Side-chain replacements in a minibinder for a CoA-binding domain

The target is a CoA-binding domain-containing protein from Actinomycetes: MDRYAAGVVHGMGDLAEEVLAAANTIAVVGLSRDPAKAAHGVPAALQAYGFRIIPVHPVADELLGEKVYRSLSDIPEPVDVVDVFRPAPEAAGIAEQAVAIGAKALWLQQGIVSPEARAIAEGAGLDYVEDRCMAVVRAVAGISKN

The starting design is a helical minibinder: RPLSLEEIFDKFRRRIRMSPSRFERLARAAEDIIELERAAAGGRPRAEQRREFDRYLRQVGEMFGLPDDPAFRELVRDLRDLLLQ

Modelled complex:
């Protein structure tokens, strides 16, 4: 098996690094209220490095000091990346929403893979990343928007 | 006494062949991951913290082309021990 296949760095031209380098506004689906969860700490780390984080959550009103929206379609501004912290079975529906709002990329966090979400995103021309931690990619690439 | 962060990176640097600029990038990335895990530390069992830290550092190693390098694996163990003391 190719140890560096899909979802890992193969030296140059890492799509995940390119996506994050080009992004400013990240909508985070499933941003957690629980500071012990990756779904909280990862978006917080990106925010500390100057990314605009837009939380999407079913009930919370404010997360990371930002207004929370109930759905991607409620976001009143352009979104560069849709970042997903939801179970894999939900990923295809979220991919459809990311396409519908004109996002440039769909990113499934570490441990989340979906052939269905990939097909939807890539078929609509979005960049697609899966099974990667955005905070790690930022840190390794040294990306800052500050 | 346990190794300091500086001593851990000094040990790693002596074992690895890496340009100064690549070493600095790796060290900063590892420090950022330590900060990420420290911010999260207040609500998880130690075993879960260990697994998550190891998972993040494995991704760092993959991005640097070092996931199986013995020096890098020792670095991960040393950093984990420091974090979870």

The site centers on the target's largely nonpolar helical stretch from A135 to V140. Around it lie loop residues V8 to H10, P35 to K37, Q110 and D131 to C133, and helical residues E17, G41, V42 and Y49. The binder faces it with helices 2 and 3.

All structures and effects here come from a prediction model, and real binding may differ. Each mutant is compared with the parent, the best design up to that point. Replacements always name binder residues.

Mutant 1. E6R/E62D/L82R alters helices 1, 3 and 4, at positions with no lasting hold on the target. The predicted effect is negative. The new residues make no stable contacts either, so the interface does not explain the loss.

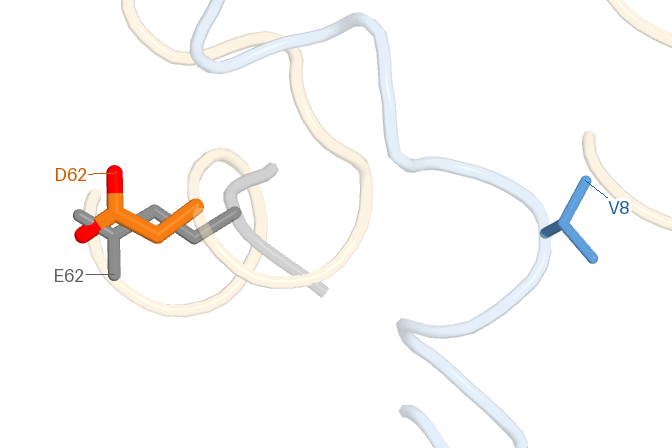
E62D near target V8, with the old side chain in gray, the new one in orange and the target in blue. Dashes in these pictures mark polar contacts in a single prediction; some don't hold up in repeat predictions, and the text doesn't count them.

Mutant 2. I33L/E62P/F64H changes I33, which rests on target V136, the non-contacting E62, and F64, which rests on target V140. Predicted binding is much weaker, and the model cannot place the binder reliably. Proline may disrupt helix 3, and histidine is a more polar partner for valine.

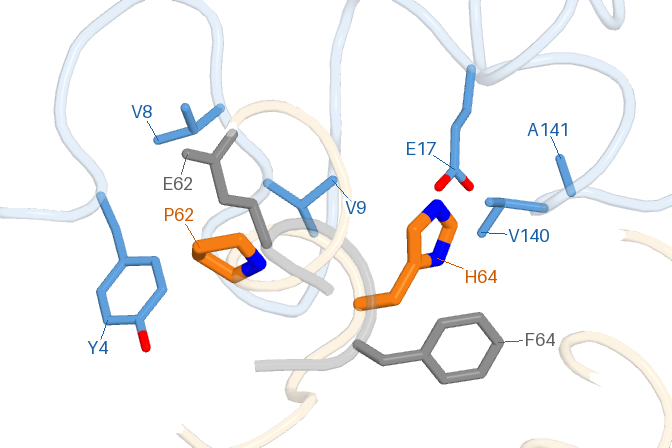
F64H and E62P overlaid on the parent's pose, near target V8, E17 and V140.

Mutant 3. In A29M/L36N/Q59F, the old A29 sits against target A139 and V140, L36 covers target G41, and Q59 hydrogen-bonds to target Q110 and the C133 backbone. The mutant underperforms badly in silico, with no trustworthy binding geometry. Phenylalanine cannot form glutamine's hydrogen bonds, though crowding at 29 or polarity at 36 could also be responsible.

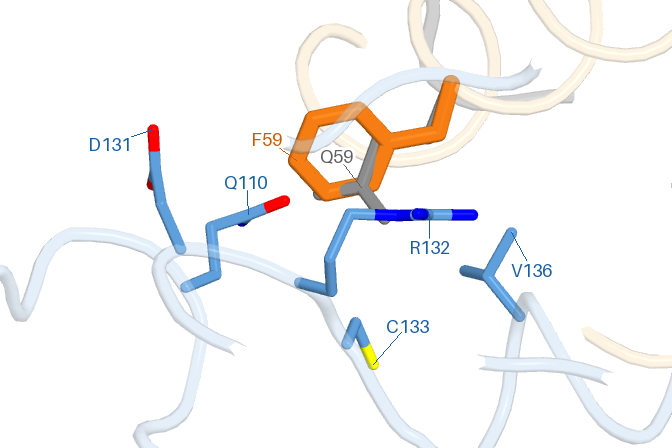
Q59F overlaid on the parent's pose, beside target Q110, C133 and V136.

Mutant 4. E52I/Q59A/F64G replaces E52, which grazes target A38 and Q110, along with the hydrogen-bonding Q59 and the V140 partner F64. This is predicted to diminish binding sharply, and the binder's placement becomes uncertain. Cutting back both larger side chains probably removes polar and nonpolar support together.

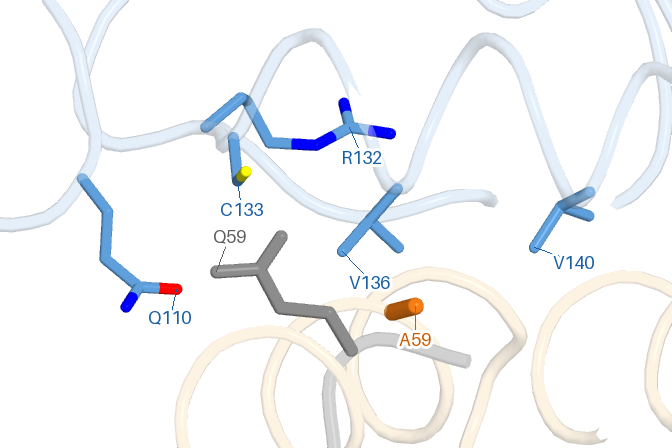
Q59A overlaid on the parent's pose, with target Q110, R132 and C133.

Mutant 5. A29R/A40L/R55H enlarges the alanines facing target A139/V140 and A36, and replaces an arginine lying along target Q110. The predicted effect is strongly negative. No dependable complex emerges, perhaps because the larger side chains keep helix 2 from approaching closely.

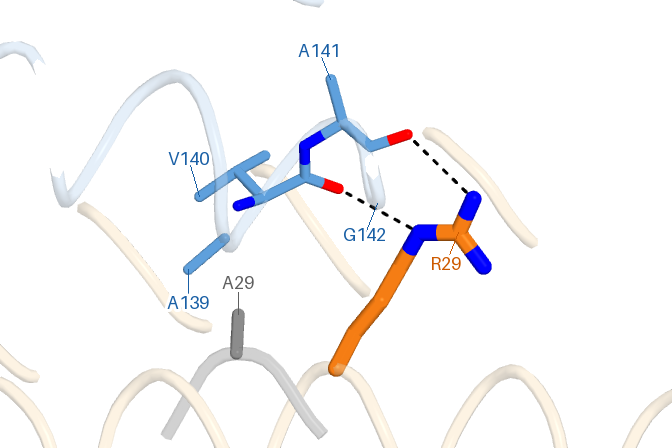
A29R beside target A139, V140 and A141.

Mutant 6. R25V/L36H/F64Y changes R25, which hydrogen-bonds to the target's V140 backbone, and the residues covering target G41 and V140. Predicted binding is far weaker, and the docking is unreliable. Valine cannot supply that hydrogen bond, while histidine and tyrosine bring polar groups to nonpolar contacts.

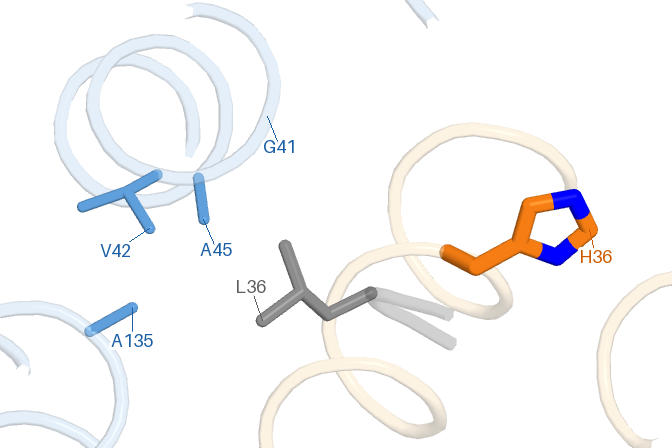
L36H with target G41, V42, A45 and A135.

Mutant 7. P2V/E52D/L57M involves two residues that do not engage the target, plus E52 with its glancing contact to target A38 and Q110. The mutant outperforms in silico and becomes the parent. None of the new residues holds the target. Elsewhere, binder R44 settles against target A36 and binder Q59 loses its bond to Q110, which leaves the gain without a clear explanation.

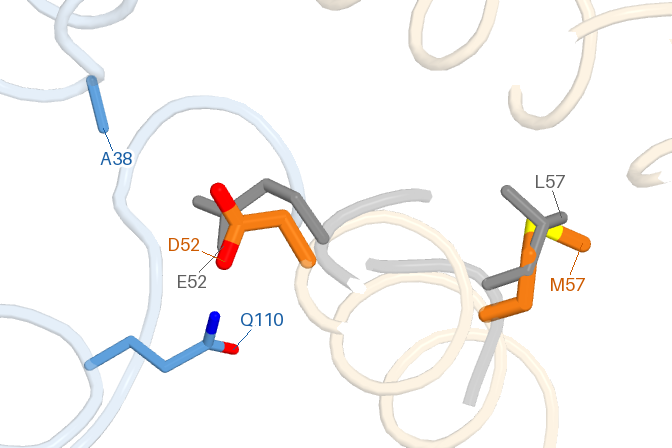
E52D and L57M, with target A38 and Q110.

Mutant 8. A29G/R55M/Y56V changes the alanine against target A139 and V140, the arginine along Q110, and a tyrosine spanning Q110, C133 and V136. The predicted effect is large and negative. Binder M55 still meets Q110, but G29 only brushes its partners and V56 reaches just V136. The smaller side chains probably leave the interface underfilled.

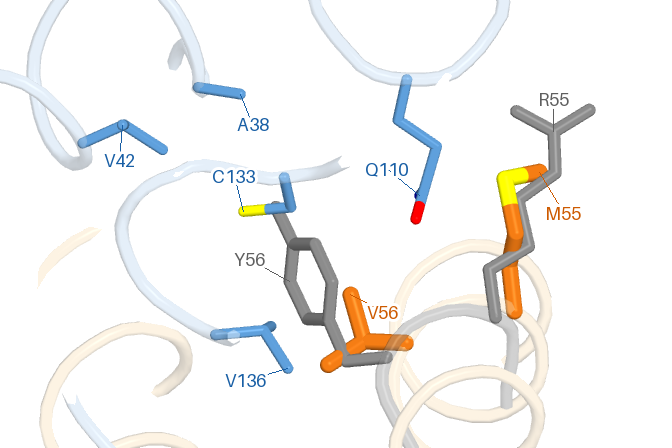
Y56V and R55M near target Q110, C133 and V136.

Mutant 9. R22S/A40T/Y56L replaces the non-contacting R22, the alanine on target A36, and the same tyrosine. Predicted binding is stronger, and all three replacements are carried forward. Binder T40 stays on A36 and L56 covers C133 and V136, while binder R25 gives up its bond to the V140 backbone. Leucine may fit this nonpolar spot better than tyrosine while reaching farther than valine, but its contribution is not isolated.

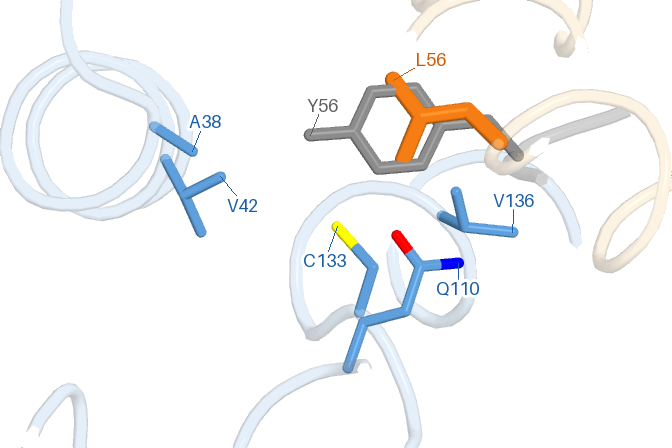
Y56L beside target Q110, C133 and V136.

Mutant 10. A29N/T40Y/G42F alters the contacts with target A139/V140 and A36, plus a loop glycine that skims A36. It underperforms in silico. The binder shifts, with Y40 now against target A38, Q110 and C133 and hydrogen-bonded to Q109. Binder N29 keeps only A139, and F42 finds no partner. The new contacts apparently do not repay the loss of binder D32's salt bridge to R138 and L36's contact with G41.

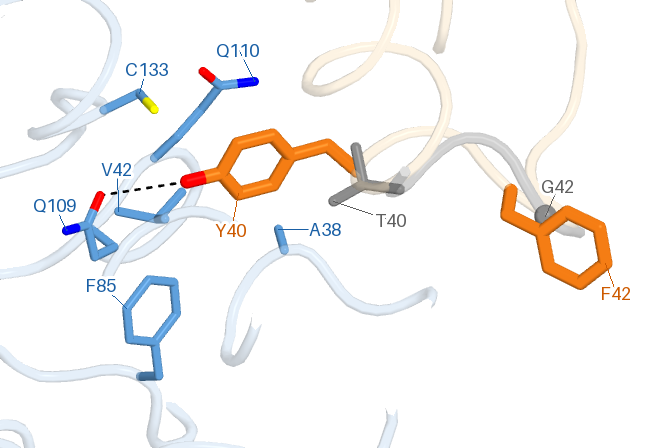
T40Y and G42F, with the parent overlaid on the mutant's pose, near target A38, Q109, Q110 and C133.

Mutant 11. R25T/D32M/I33W replaces R25, now hydrogen-bonded to target H10, the aspartate paired with target R138, and the isoleucine on V136. Predicted binding is much weaker, with no credible placement. Methionine cannot make the salt bridge, and tryptophan may be too large beside V136.

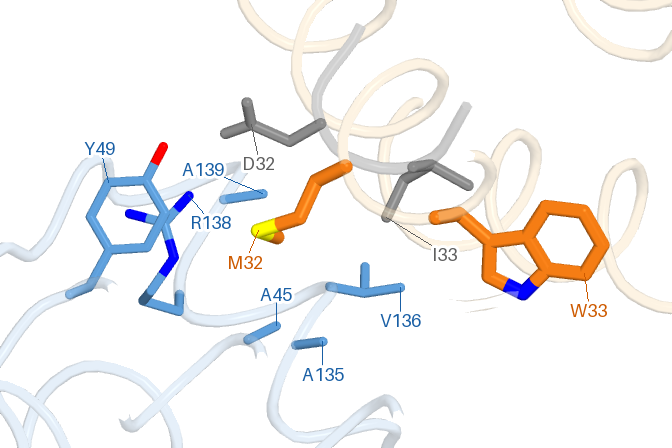
D32M and I33W overlaid on the parent's pose, near target V136, R138 and A139.

Mutant 12. E6A/T40A/D52E changes two non-contacting residues and the threonine on target A36. The predicted effect is neutral, so the parent stays. Binder A40 keeps the A36 contact, and E52 hydrogen-bonds to target Q110. Since two earlier replacements are reversed at no net cost, neither A40T nor E52D looks essential.

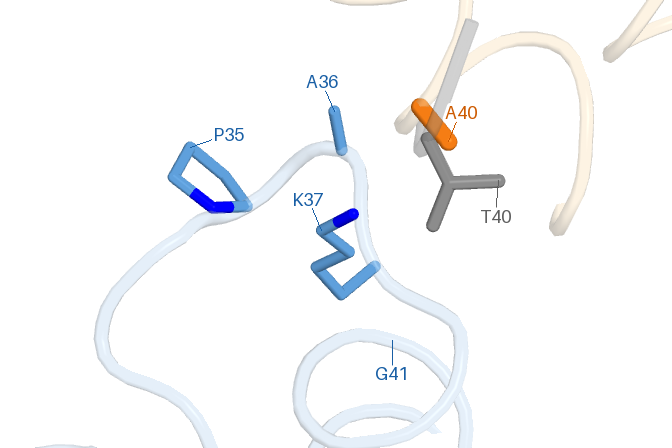
T40A with target P35, A36, K37 and G41.

Mutant 13. R25K/L36A/F64V changes the partners of target H10, G41/V42 and V140, respectively. This is predicted to diminish binding greatly. Binder K25 lies against V140 instead of bonding to H10, A36 loses touch with the target, and V64 hardly reaches V140. Binder M63 also loses a backbone hydrogen bond to H10. New bonds from binder R28 to the target backbone seem a poor exchange for the lost nonpolar coverage.

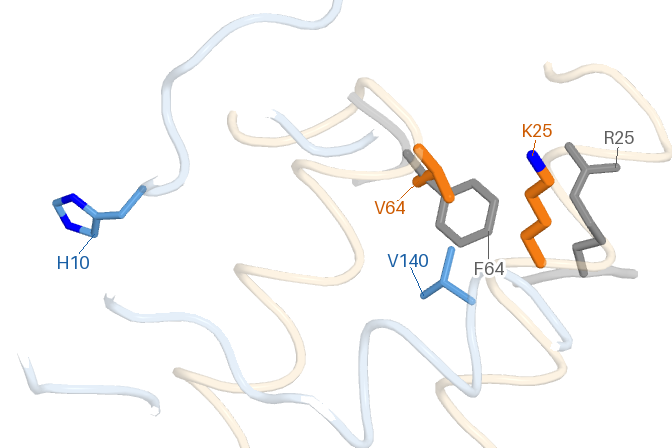
R25K and F64V with target H10 and V140.

Mutant 14. E6P/E37A/D81E alters helices 1, 2 and 4, at residues without a stable target contact. The combination is predicted to boost binding and becomes the parent. The new residues also stay clear of the target, so contacts do not account for the gain. Removing two negative charges or altering the binder's own fold might matter.

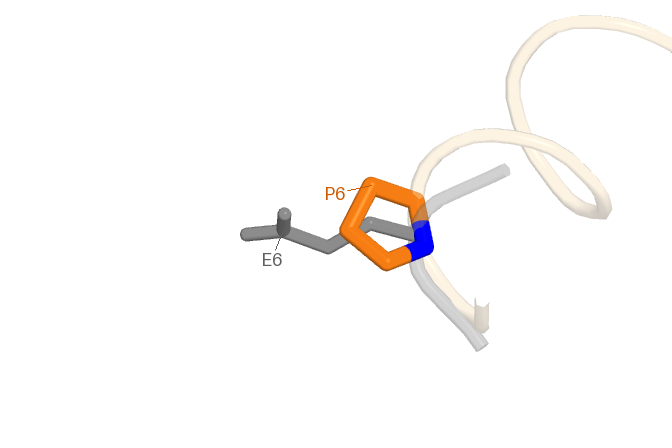
E6P, with no target residue near enough to draw.

Mutant 15. T40V/Q59Y/M63V replaces the threonine on target A36 and two well-connected residues. Q59 now hydrogen-bonds to target Q110 and the D131 and C133 backbones. M63 touches target V8, E17, V137 and V140, and its backbone bonds to that of H10. The predicted effect is strongly negative. The binder moves, bringing V40 to target K37 and letting Y59 bond to D14 and R132, while V63 retains only V140. Valine likely lacks methionine's reach, and tyrosine does not reproduce glutamine's backbone bonds.

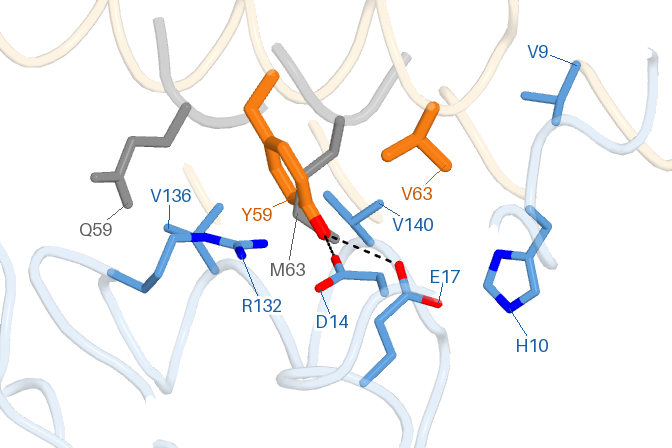
Q59Y and M63V among target H10, D14, R132, V136 and V140.

Mutant 16. A39P/E62D/M63Q changes that methionine again, with A39 and E62, which lightly touch target P35 and V8/V9. The mutant underperforms by a wide margin in silico. Binder Q63 bonds to target R132 and keeps V140 but loses methionine's other partners. Binder P39 makes no contact, and D62 only grazes target R3. A polar amide probably suits the valine-rich surface poorly, and proline may disturb helix 2.

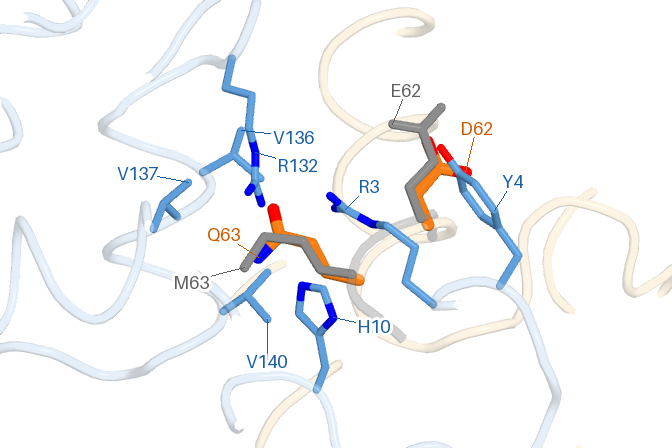
M63Q and E62D near target R3, H10, R132 and V140.

Mutant 17. A39G/R44Q/E62R alters the same two peripheral positions and the loop arginine resting on target A36. Predicted binding is weaker. Binder G39 and R62 keep their faint contacts, and Q44 bonds to the A36 backbone. Binder Q59 trades its contact with the Q110 side of the site and its D131 backbone bond for contacts with C133 and V136, which may contribute to the decline.

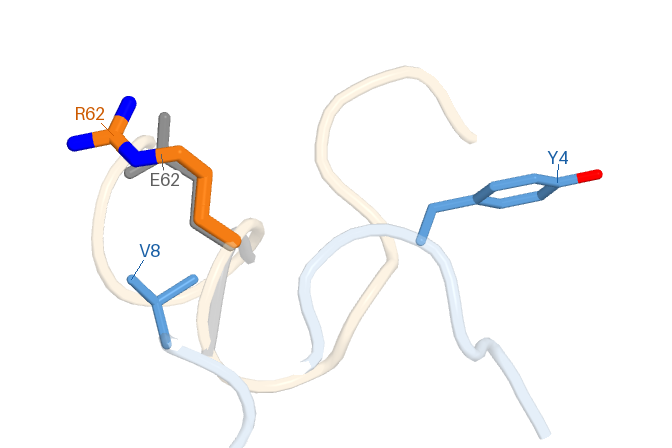
E62R near target Y4 and V8.

Mutant 18. D32N/L56Y/M63F changes the salt-bridge partner of target R138, the leucine on C133 and V136, and the methionine reaching V8, E17, V137 and V140. The predicted effect is heavily negative. The binder shifts, and neutral N32 keeps A139 but loses the salt bridge. Binder Y56 regains Q110, while F63 meets H10, E17, V140 and A141 but leaves V8 and V137. Both the lost charge and the rigid ring at 63 are plausible causes.

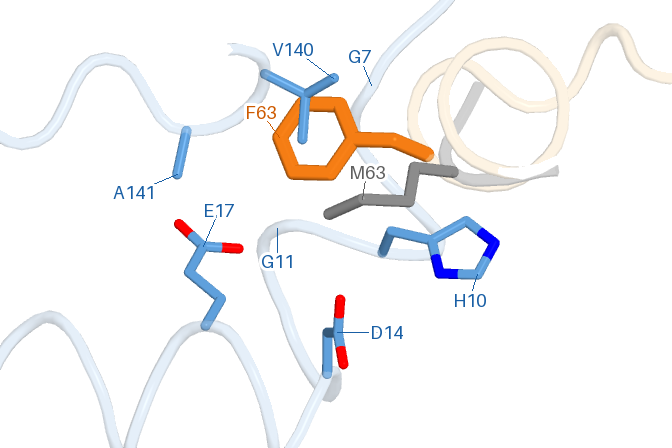
M63F with target H10, E17, V140 and A141.

Mutant 19. R25Y/T40I/V60I replaces the residues meeting target H10, A36 and V140, respectively. It is predicted to diminish binding severely. The binder docks in another arrangement, with Y25 against target A38, V42, Q110 and C133, I40 skimming V9, and I60 off the target. The original arrangement may not accommodate these side chains, though no single one can be blamed.

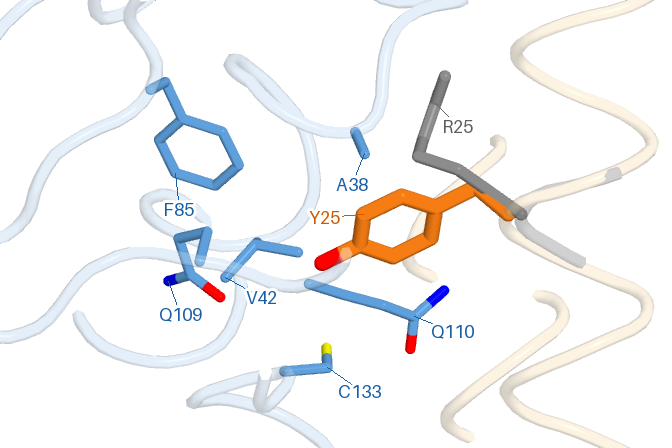
R25Y, with the parent overlaid on the mutant's pose, near target A38, V42, Q110 and C133.

The best design is mutant 14, which carries P2V/E6P/R22S/E37A/A40T/E52D/Y56L/L57M/D81E. Its interface is modelled with confidence, and its predicted binding is far stronger than the starting design's.

Its sequence is: RVLSLPEIFDKFRRRIRMSPSSFERLARAAEDIIELARATAGGRPRAEQRRDFDRLMRQVGEMFGLPDDPAFRELVRDLRELLLQ

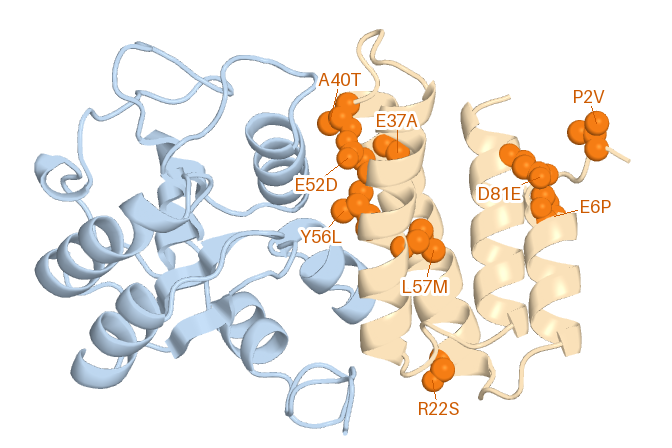
The final complex, with the target in pale blue, the binder in pale orange and side chains that differ from the start as orange spheres.

The predictions favor a closely fitted nonpolar face over target V136 to V140. On the binder, that means a small alanine at 29, isoleucine at 33, leucine at 56, valine at 60, phenylalanine at 64, and a long, flexible methionine at 63 that reaches V8 and V137. Binder L36 extends the face over target G41 and V42, and alanine or threonine serves at 40, next to target A36.

Around this face, the favored polar residues are binder D32 for the salt bridge to target R138, Q59 for hydrogen bonds to Q110 and the D131 and C133 backbones, and R25 for H10. Binder R44 and R55 lie along target A36 and Q110.

The predictions argue against bulk at binder positions 29 and 40, shorter or more polar side chains at 36, 63 and 64, loss of the charge at 32, and proline at 39 or 62. Because replacements come in groups, these preferences are inferences from recurring patterns. The predicted gains all come from mutants that keep the central contacts and vary mostly the residues around them.